Q: What is the target, and where does the binder sit on it?

A: It is a thioredoxin domain-containing protein from Acariformes, a group of mites. The site spans a helical stretch near the start of the chain and a surface of loops and helix farther along. The binder is an 86-residue minibinder that meets it with two helices.

Q: Here is the target sequence: MSINRLAVNSRKVFVLNSRLNAIKWRTICTTNSLKDIFKIQDENDFKDKVLNNKNVVIVDFHATWCGPCKLLKPRLETIIGANSGKGLDLAEVDVDENETIASQYQVTSVPTVFAMSGGKIVDQFIGLKDEDQLRAFVGKALKE

And here is the starting binder: SQAQIEENLRLIRADLRDFQRKLRKTQRRLRRHLATLKQLKKEGVEKNAEEIQIVEIKIFFARKFIEYLKREIQESKELIEWLESQ

A model of the two together, with the target as the first chain:
Amino acid sequence: MSINRLAVNSRKVFVLNSRLNAIKWRTICTTNSLKDIFKIQDENDFKDKVLNNKNVVIVDFHATWCGPCKLLKPRLETIIGANSGKGLDLAEVDVDENETIASQYQVTSVPTVFAMSGGKIVDQFIGLKDEDQLRAFVGKALKE
Amino acid sequence: SQAQIEENLRLIRADLRDFQRKLRKTQRRLRRHLATLKQLKKEGVEKNAEEIQIVEIKIFFARKFIEYLKREIQESKELIEWLESQ
């Protein structure tokens, strides 16, 4: 087997494994509900999970093509998990799947994050934040 | 093994069909937004400035998603060809 053919096979195996892992994780997430984290499906889901929620809801507007969004999401999920039981939920809104919701809230770039309480925006930021900044954002929202 | 290759093909082909469906939906959405933008500009750029800005953001998001979907579709097709050659 030539060195060139070995290199092509290695790259294809890497790509295959990356895709299979992505498929596996999507399947797990679809069948498992995370208590404090919601993937918003449509406007009715947003009303039920965010607007009519007694908890403070962190709303993350993101997109699959958004590099910084991919870094922010696991940081938010970590912080939500660390604050379990404190009246805090995370709602993930894909702007390509929820164009109407993104328009209603005048989301002009991704990532955009709201803190919502009683169906109202009480704080927000745009762009990537580190975990300390996110803890401060969440902590402030929980005190309101 | 041959059974593993066949299972991998099944998974990647399903993924490819899903990407293609999303691409067609997003391309239709983009065409509607482009038509809306054209109409708003025809009626008056200053009159409809806010609506034009909103539609331009929708167009930008849709084009980014189309670009992403086209890359995923191409990668899926190449991976299927490679798997079929194993």

How do they fit together?

A: Every structure and binding change described here is a computational prediction, not an experimental observation. The outer ends of the binder's helices lie along the target's stretch from Asn9 to Arg26. The middle of the binder meets the target's Thr64, Trp65 and the region from Val95 to Ser109. Each candidate is compared with the parent sequence, meaning the best design so far.

Q: What happens when the binder carries p.Phe19Glu and p.Ser76Gln?

A: The pair is predicted to be tolerated, and the parent sequence stays. Binder Phe19 only grazes target Arg19, and glutamate forms no lasting contact despite its complementary charge. Gln76 rests against that arginine but loses serine's hydrogen bond to it, suggesting that this bond is not essential.

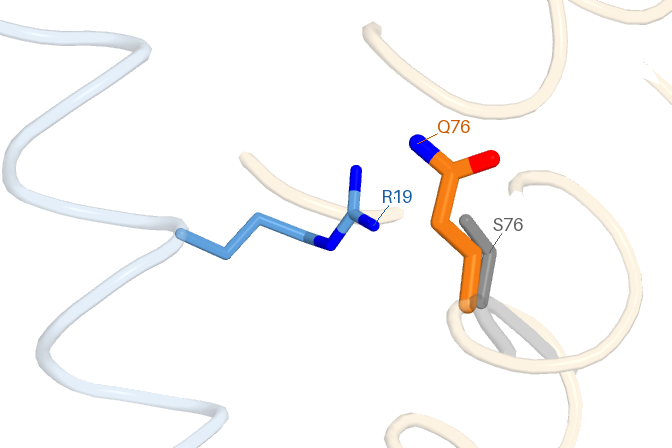
The binder's p.Ser76Gln change beside target Arg19, with the old side chain gray, the new one orange and target residues blue. In every panel, a dashed line is a polar contact in that particular model; only those that persist from model to model count as bonds in the text.

Q: What about p.Phe60Gln with p.Phe65Leu?

A: This candidate is predicted to improve binding and becomes the parent sequence. Binder Phe60 has no consistent partner, whereas glutamine's amide hydrogen-bonds to the backbone of target Thr108. Binder Leu65 keeps phenylalanine's contacts with target Trp65 and Asp96 using less bulk. The new bond is a plausible source of the gain, but neither change is tested alone.

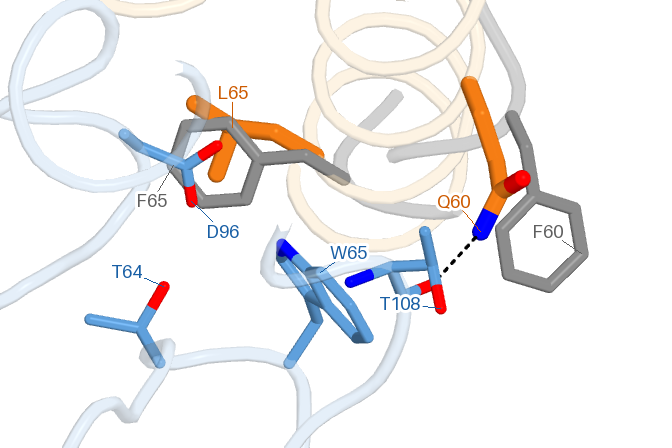
The p.Phe65Leu and p.Phe60Gln changes with target Thr64, Trp65, Asp96 and Thr108.

Q: How does p.Trp82Asn fare?

A: Predicted binding is about the same, so the change is not kept. Binder Trp82 hydrogen-bonds to target Asn9 and lies against Lys12 and Val13, while the smaller asparagine reaches only Lys12. The large ring seems to contribute less than its contacts imply.

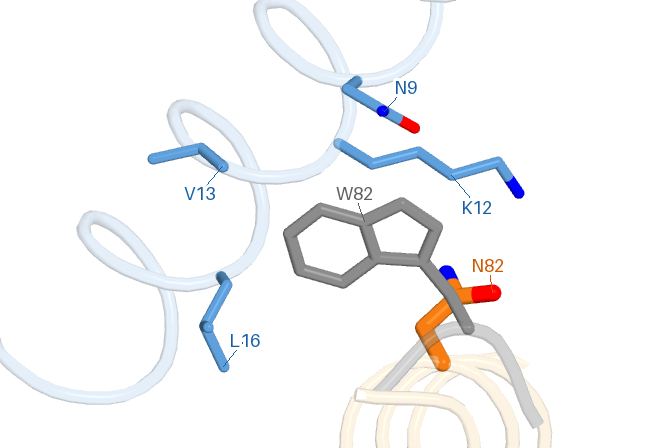
The p.Trp82Asn change with target Asn9, Lys12, Val13 and Leu16.

Q: And p.Ile54Val?

A: It is predicted to be tolerated, without displacing the parent sequence. Binder Ile54 sits against target Ser103, and valine, one carbon smaller, only brushes it. That hydrophobic contact with a small polar residue is probably worth little.

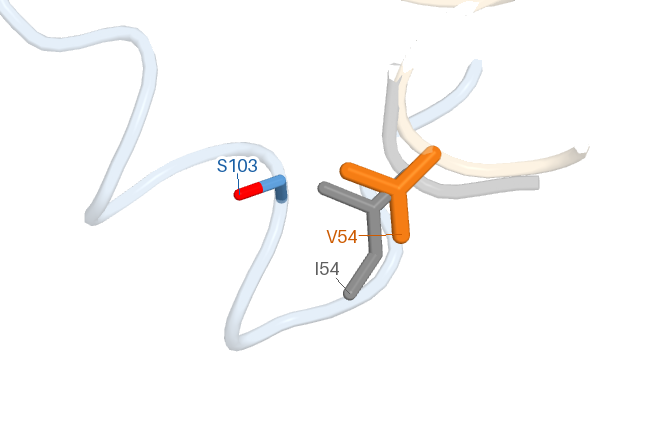
The p.Ile54Val change beside target Ser103.

Q: What comes of p.Arg29His with p.Tyr68Asn?

A: Together they are predicted to impair binding and are dropped. Binder Arg29 forms salt bridges with target Asp96 and Glu99; histidine, shorter and mostly uncharged, engages neither. Binder Tyr68 covers target Thr64 and Trp65, but asparagine touches only Trp65. Binder Glu72 also loses its salt bridge to target Arg19. Any of these losses could contribute.

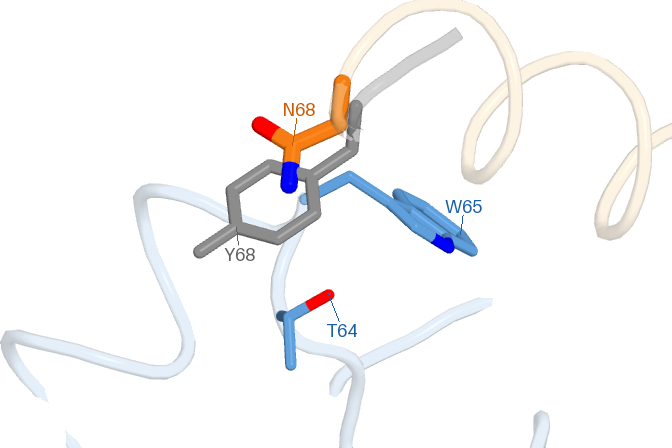
The p.Tyr68Asn change with target Thr64 and Trp65.

Q: What does p.Phe61Thr with p.Leu79Met do?

A: Predicted binding is much weaker, and the parent sequence stands. Binder Phe61 normally nestles among target Trp65, Val95, Val107, Thr108 and Ser109, while Leu79 meets target Val15 and Leu16. The candidate cannot be placed reliably on the target, so its contacts are unknown. Threonine may be too small to replace the ring, though methionine could share the blame.

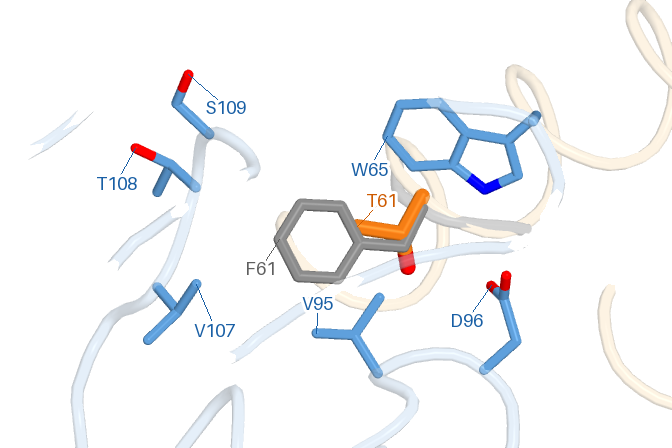
The p.Phe61Thr change with target Trp65, Val95, Asp96, Val107, Thr108 and Ser109.

Q: How about p.Asn8Ile with p.Trp82Gln?

A: The pair is predicted to leave binding essentially unchanged and is not carried forward. The binder settles in a different position. Its residue 8 moves from target Leu16 to Ile3, and Gln82 gives up tryptophan's partners to skim target Leu6 and Ala7. Binder Asp15 loses its salt bridge with target Arg26, while Glu72 gains one with target Lys12, so losses and gains may offset each other.

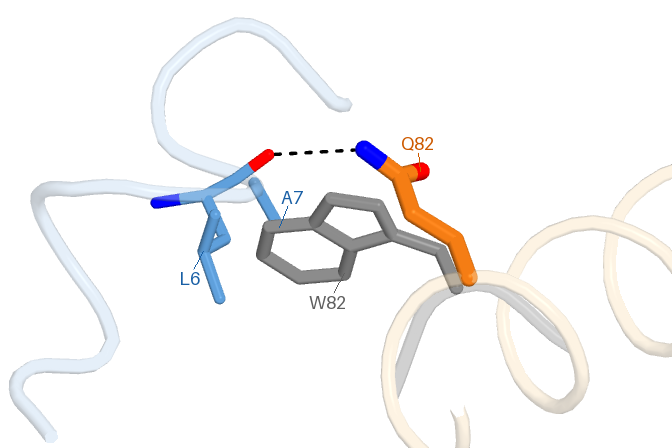
The p.Trp82Gln change near target Leu6 and Ala7, with the old binder superimposed on the new pose.

Q: What is the effect of p.Leu11Trp?

A: It is predicted to be neutral, so leucine stays. Binder Leu11 touches target Leu20, whereas tryptophan touches Ile23. The extra bulk apparently just trades one hydrophobic neighbor for another.

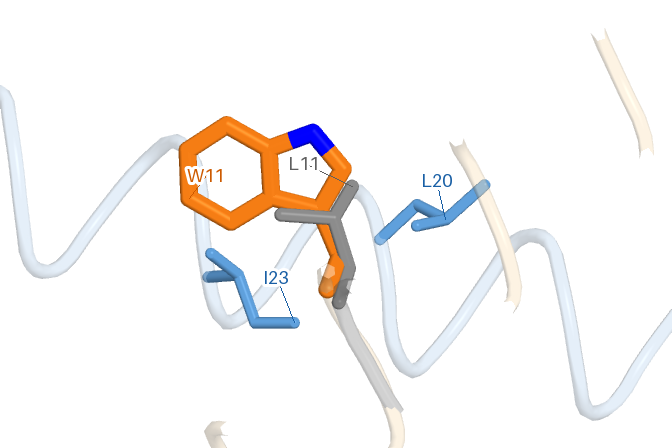
The p.Leu11Trp change with target Leu20 and Ile23.

Q: And p.Phe61Met?

A: This change is predicted to be severely damaging and is discarded. Methionine retains target Trp65 and Thr108 but loses Val95, Val107 and Ser109. With no second change involved, the loss traces to binder position 61. Hydrophobicity alone seems insufficient: a broad, rigid ring probably fills this space in a way that a flexible chain, or the earlier threonine, cannot.

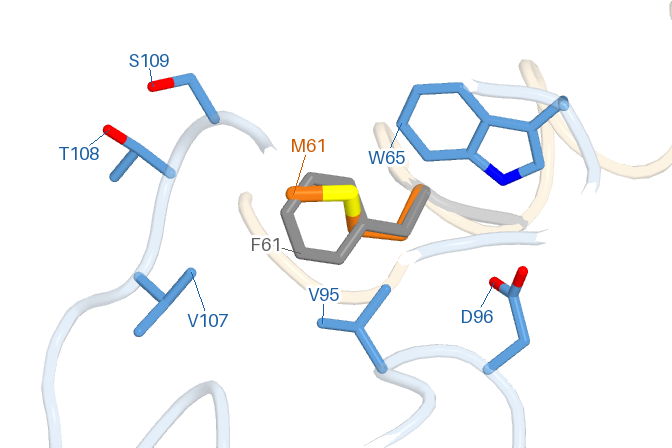
The p.Phe61Met change with target Trp65, Val95, Asp96, Val107, Thr108 and Ser109.

Q: Where does p.Trp82Tyr lead?

A: Predicted binding holds steady, and the parent sequence remains. Tyrosine preserves the contacts with target Lys12 and Val13 but not the hydrogen bond to Asn9. As with asparagine, that bond appears dispensable.

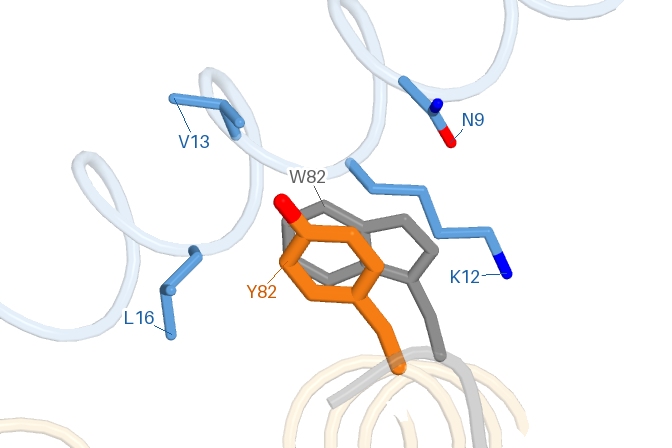
The p.Trp82Tyr change with target Asn9, Lys12, Val13 and Leu16.

Q: What happens with p.Lys64Trp and p.Gln86Tyr?

A: They are predicted to impair binding greatly, and neither is kept. Binder Lys64 lies against target Trp65, and tryptophan extends that contact to Ser109 and Val110. At the binder's tip, Tyr86 grazes target Asn9, where glutamine has no regular partner. Elsewhere, binder Leu65 loses touch with target Asp96 and Arg29 no longer lies snugly against Glu99, though binder Lys22 gains a salt bridge to Asp96. The added bulk may disturb the fit, but the contacts do not explain so large a loss.

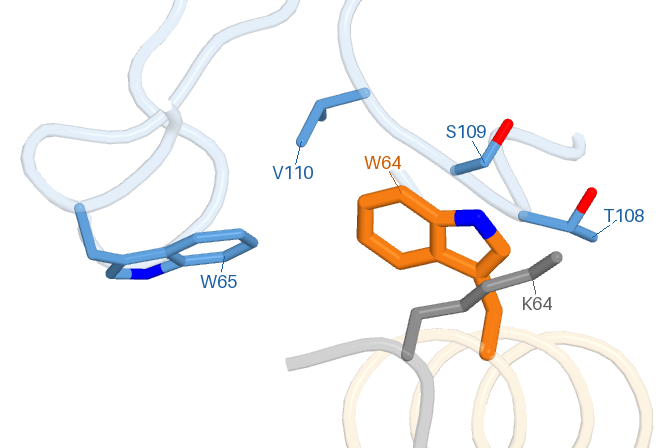
The p.Lys64Trp change with target Trp65, Thr108, Ser109 and Val110.

Q: How does p.Ile54Gln fare?

A: It is predicted to be advantageous, and this candidate becomes the parent sequence. Glutamine touches target Ser103, as isoleucine does, but its neighbors gain contacts: binder Ile57 with target Ser103 and Gln106, and binder Lys58 with Ser103. Unlike isoleucine and valine, glutamine does not branch next to the backbone, which may let this part of the helix settle closer.

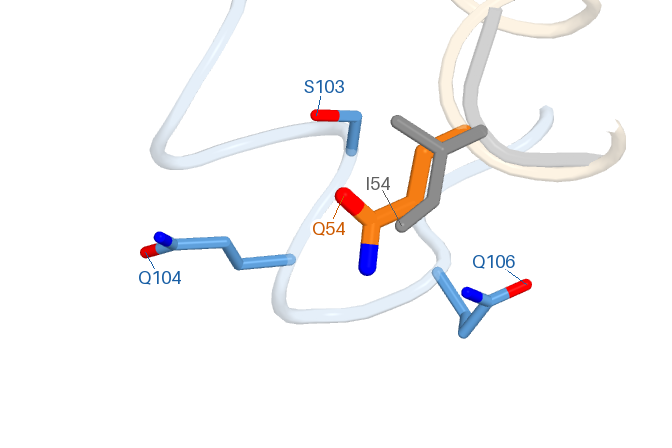
The p.Ile54Gln change with target Ser103, Gln104 and Gln106.

Q: What about p.Phe19Leu?

A: Predicted binding is similar, so phenylalanine stays. Binder residue 19 goes from a glancing contact with target Arg19 to an equally faint one with Arg26, and binder Asp15 loses its salt bridge to Arg19. Together with the glutamate candidate, this suggests a peripheral position.

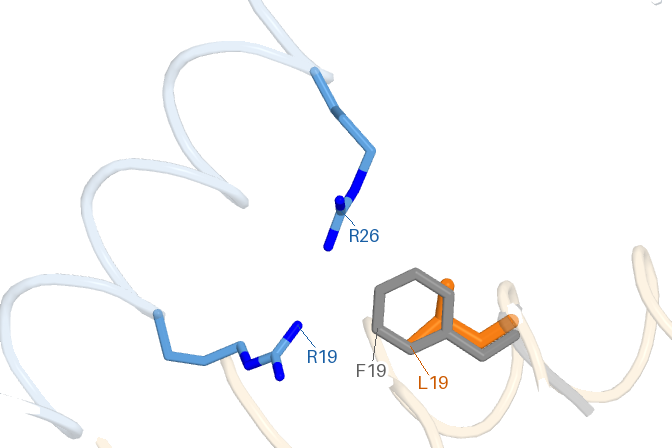
The p.Phe19Leu change with target Arg19 and Arg26.

Q: And p.Gln53Leu?

A: It is predicted to be tolerated but is not adopted. Binder Gln53 scarcely reaches target Gln106, while leucine makes fuller contact. A nonpolar group against this polar neighbor seems to add little.

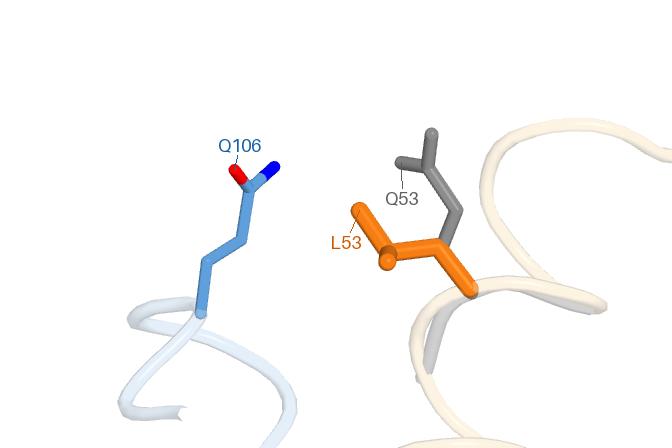
The p.Gln53Leu change beside target Gln106.

Q: What results from p.Arg29Asn with p.Gln60Thr?

A: Predicted binding is weaker, and the parent sequence is retained. Binder Asn29 lacks the charge and reach for arginine's salt bridge to target Glu99. Binder Thr60, shorter than glutamine, loses the hydrogen bond to the backbone of target Thr108. Both polar links disappear together, so their costs cannot be separated.

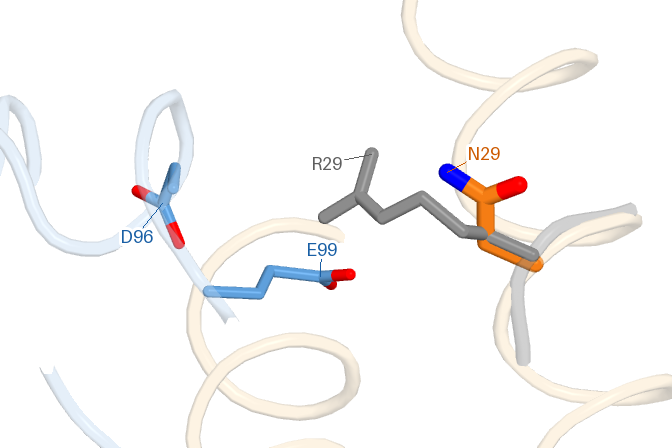
The p.Arg29Asn change with target Asp96 and Glu99.

Q: How about p.Arg29Ser with p.Leu65Met?

A: The combination is predicted to be highly damaging and is set aside. Binder Ser29 loses the link to target Glu99, and the binder lies differently on the target. Its Met65 meets target Ala102 and Ser103 instead of Trp65 and Asp96, while its Asp15 loses the salt bridges to target Arg19 and Arg26. Arg29 may help hold the binder in register, but the histidine and asparagine candidates suffer less, so methionine may matter too.

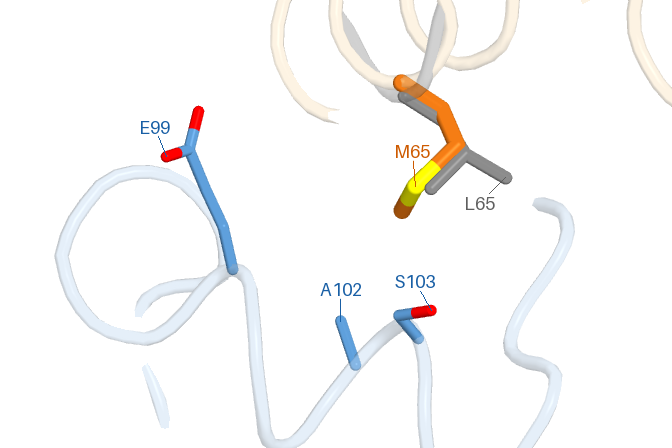
The p.Leu65Met change near target Glu99, Ala102 and Ser103, with the old binder superimposed on the new pose.

Q: What does p.Gln54Met with p.Trp82Leu do?

A: The pair is predicted to be tolerated, leaving the parent sequence in place. Binder Met54 keeps target Ser103 and adds Gln104, which fits the idea that a long, flexible shape matters more here than polarity. Binder Leu82 keeps target Lys12 and Val13 without bonding to Asn9, and binder Glu78 loses its salt bridge to Lys12.

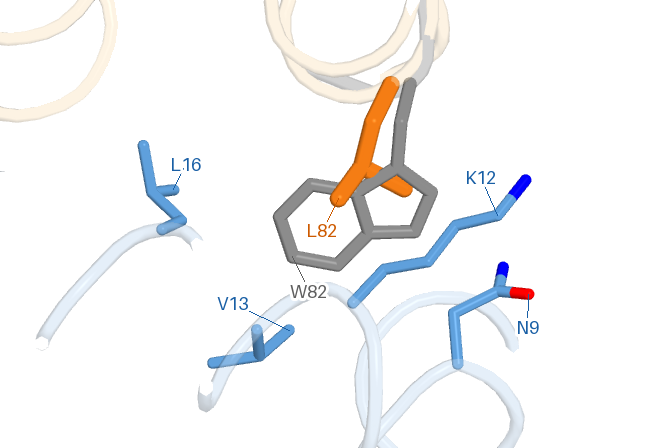
The p.Trp82Leu change with target Asn9, Lys12, Val13 and Leu16.

Q: Which design is best overall?

A: The one carrying p.Ile54Gln, p.Phe60Gln and p.Phe65Leu. Its predicted binding is much stronger than the starting binder's, and its interface is modelled with confidence.

Its sequence is: SQAQIEENLRLIRADLRDFQRKLRKTQRRLRRHLATLKQLKKEGVEKNAEEIQQVEIKIQFARKLIEYLKREIQESKELIEWLESQ

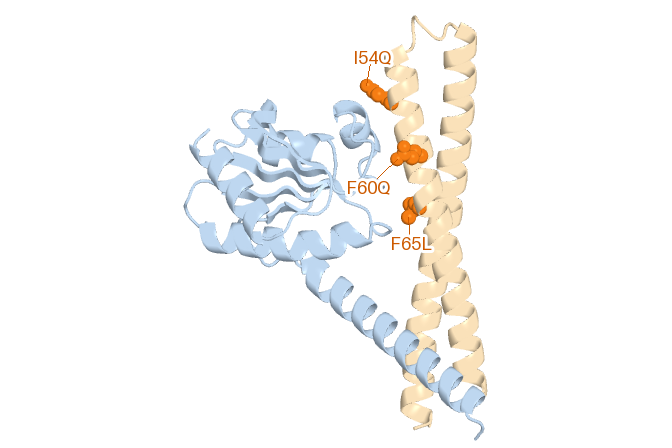
The final complex, with the target pale blue, the binder pale orange and side chains that differ from the start as orange spheres.

Q: What does this target want from a binder?

A: Most clearly, the predictions favor phenylalanine at binder position 61, set among target Trp65, Val95 and Val107 to Ser109. They also favor a long side chain without early branching at position 54, such as glutamine, beside target Ser103.

Evidence from paired changes supports Gln60 for bonding to the target's Thr108 backbone, Leu65 and Tyr68 against target Trp65, and a long, positive Arg29 facing target Glu99. Along the target's early helical stretch, the best design sets acidic Asp15, Glu72 and Glu75 against target Arg19, and hydrophobic Ile12, Leu79 and Leu83 against target Leu16, though none is tested alone. Binder positions 11, 19, 53, 76 and 82 accept the alternatives tried without predicted gain.

The predictions argue against replacing the ring at binder position 61, shortening Arg29, or adding aromatic bulk at 64 and 86 together. They favor preserving the fit around target Trp65 and Glu99 over simply adding contacts.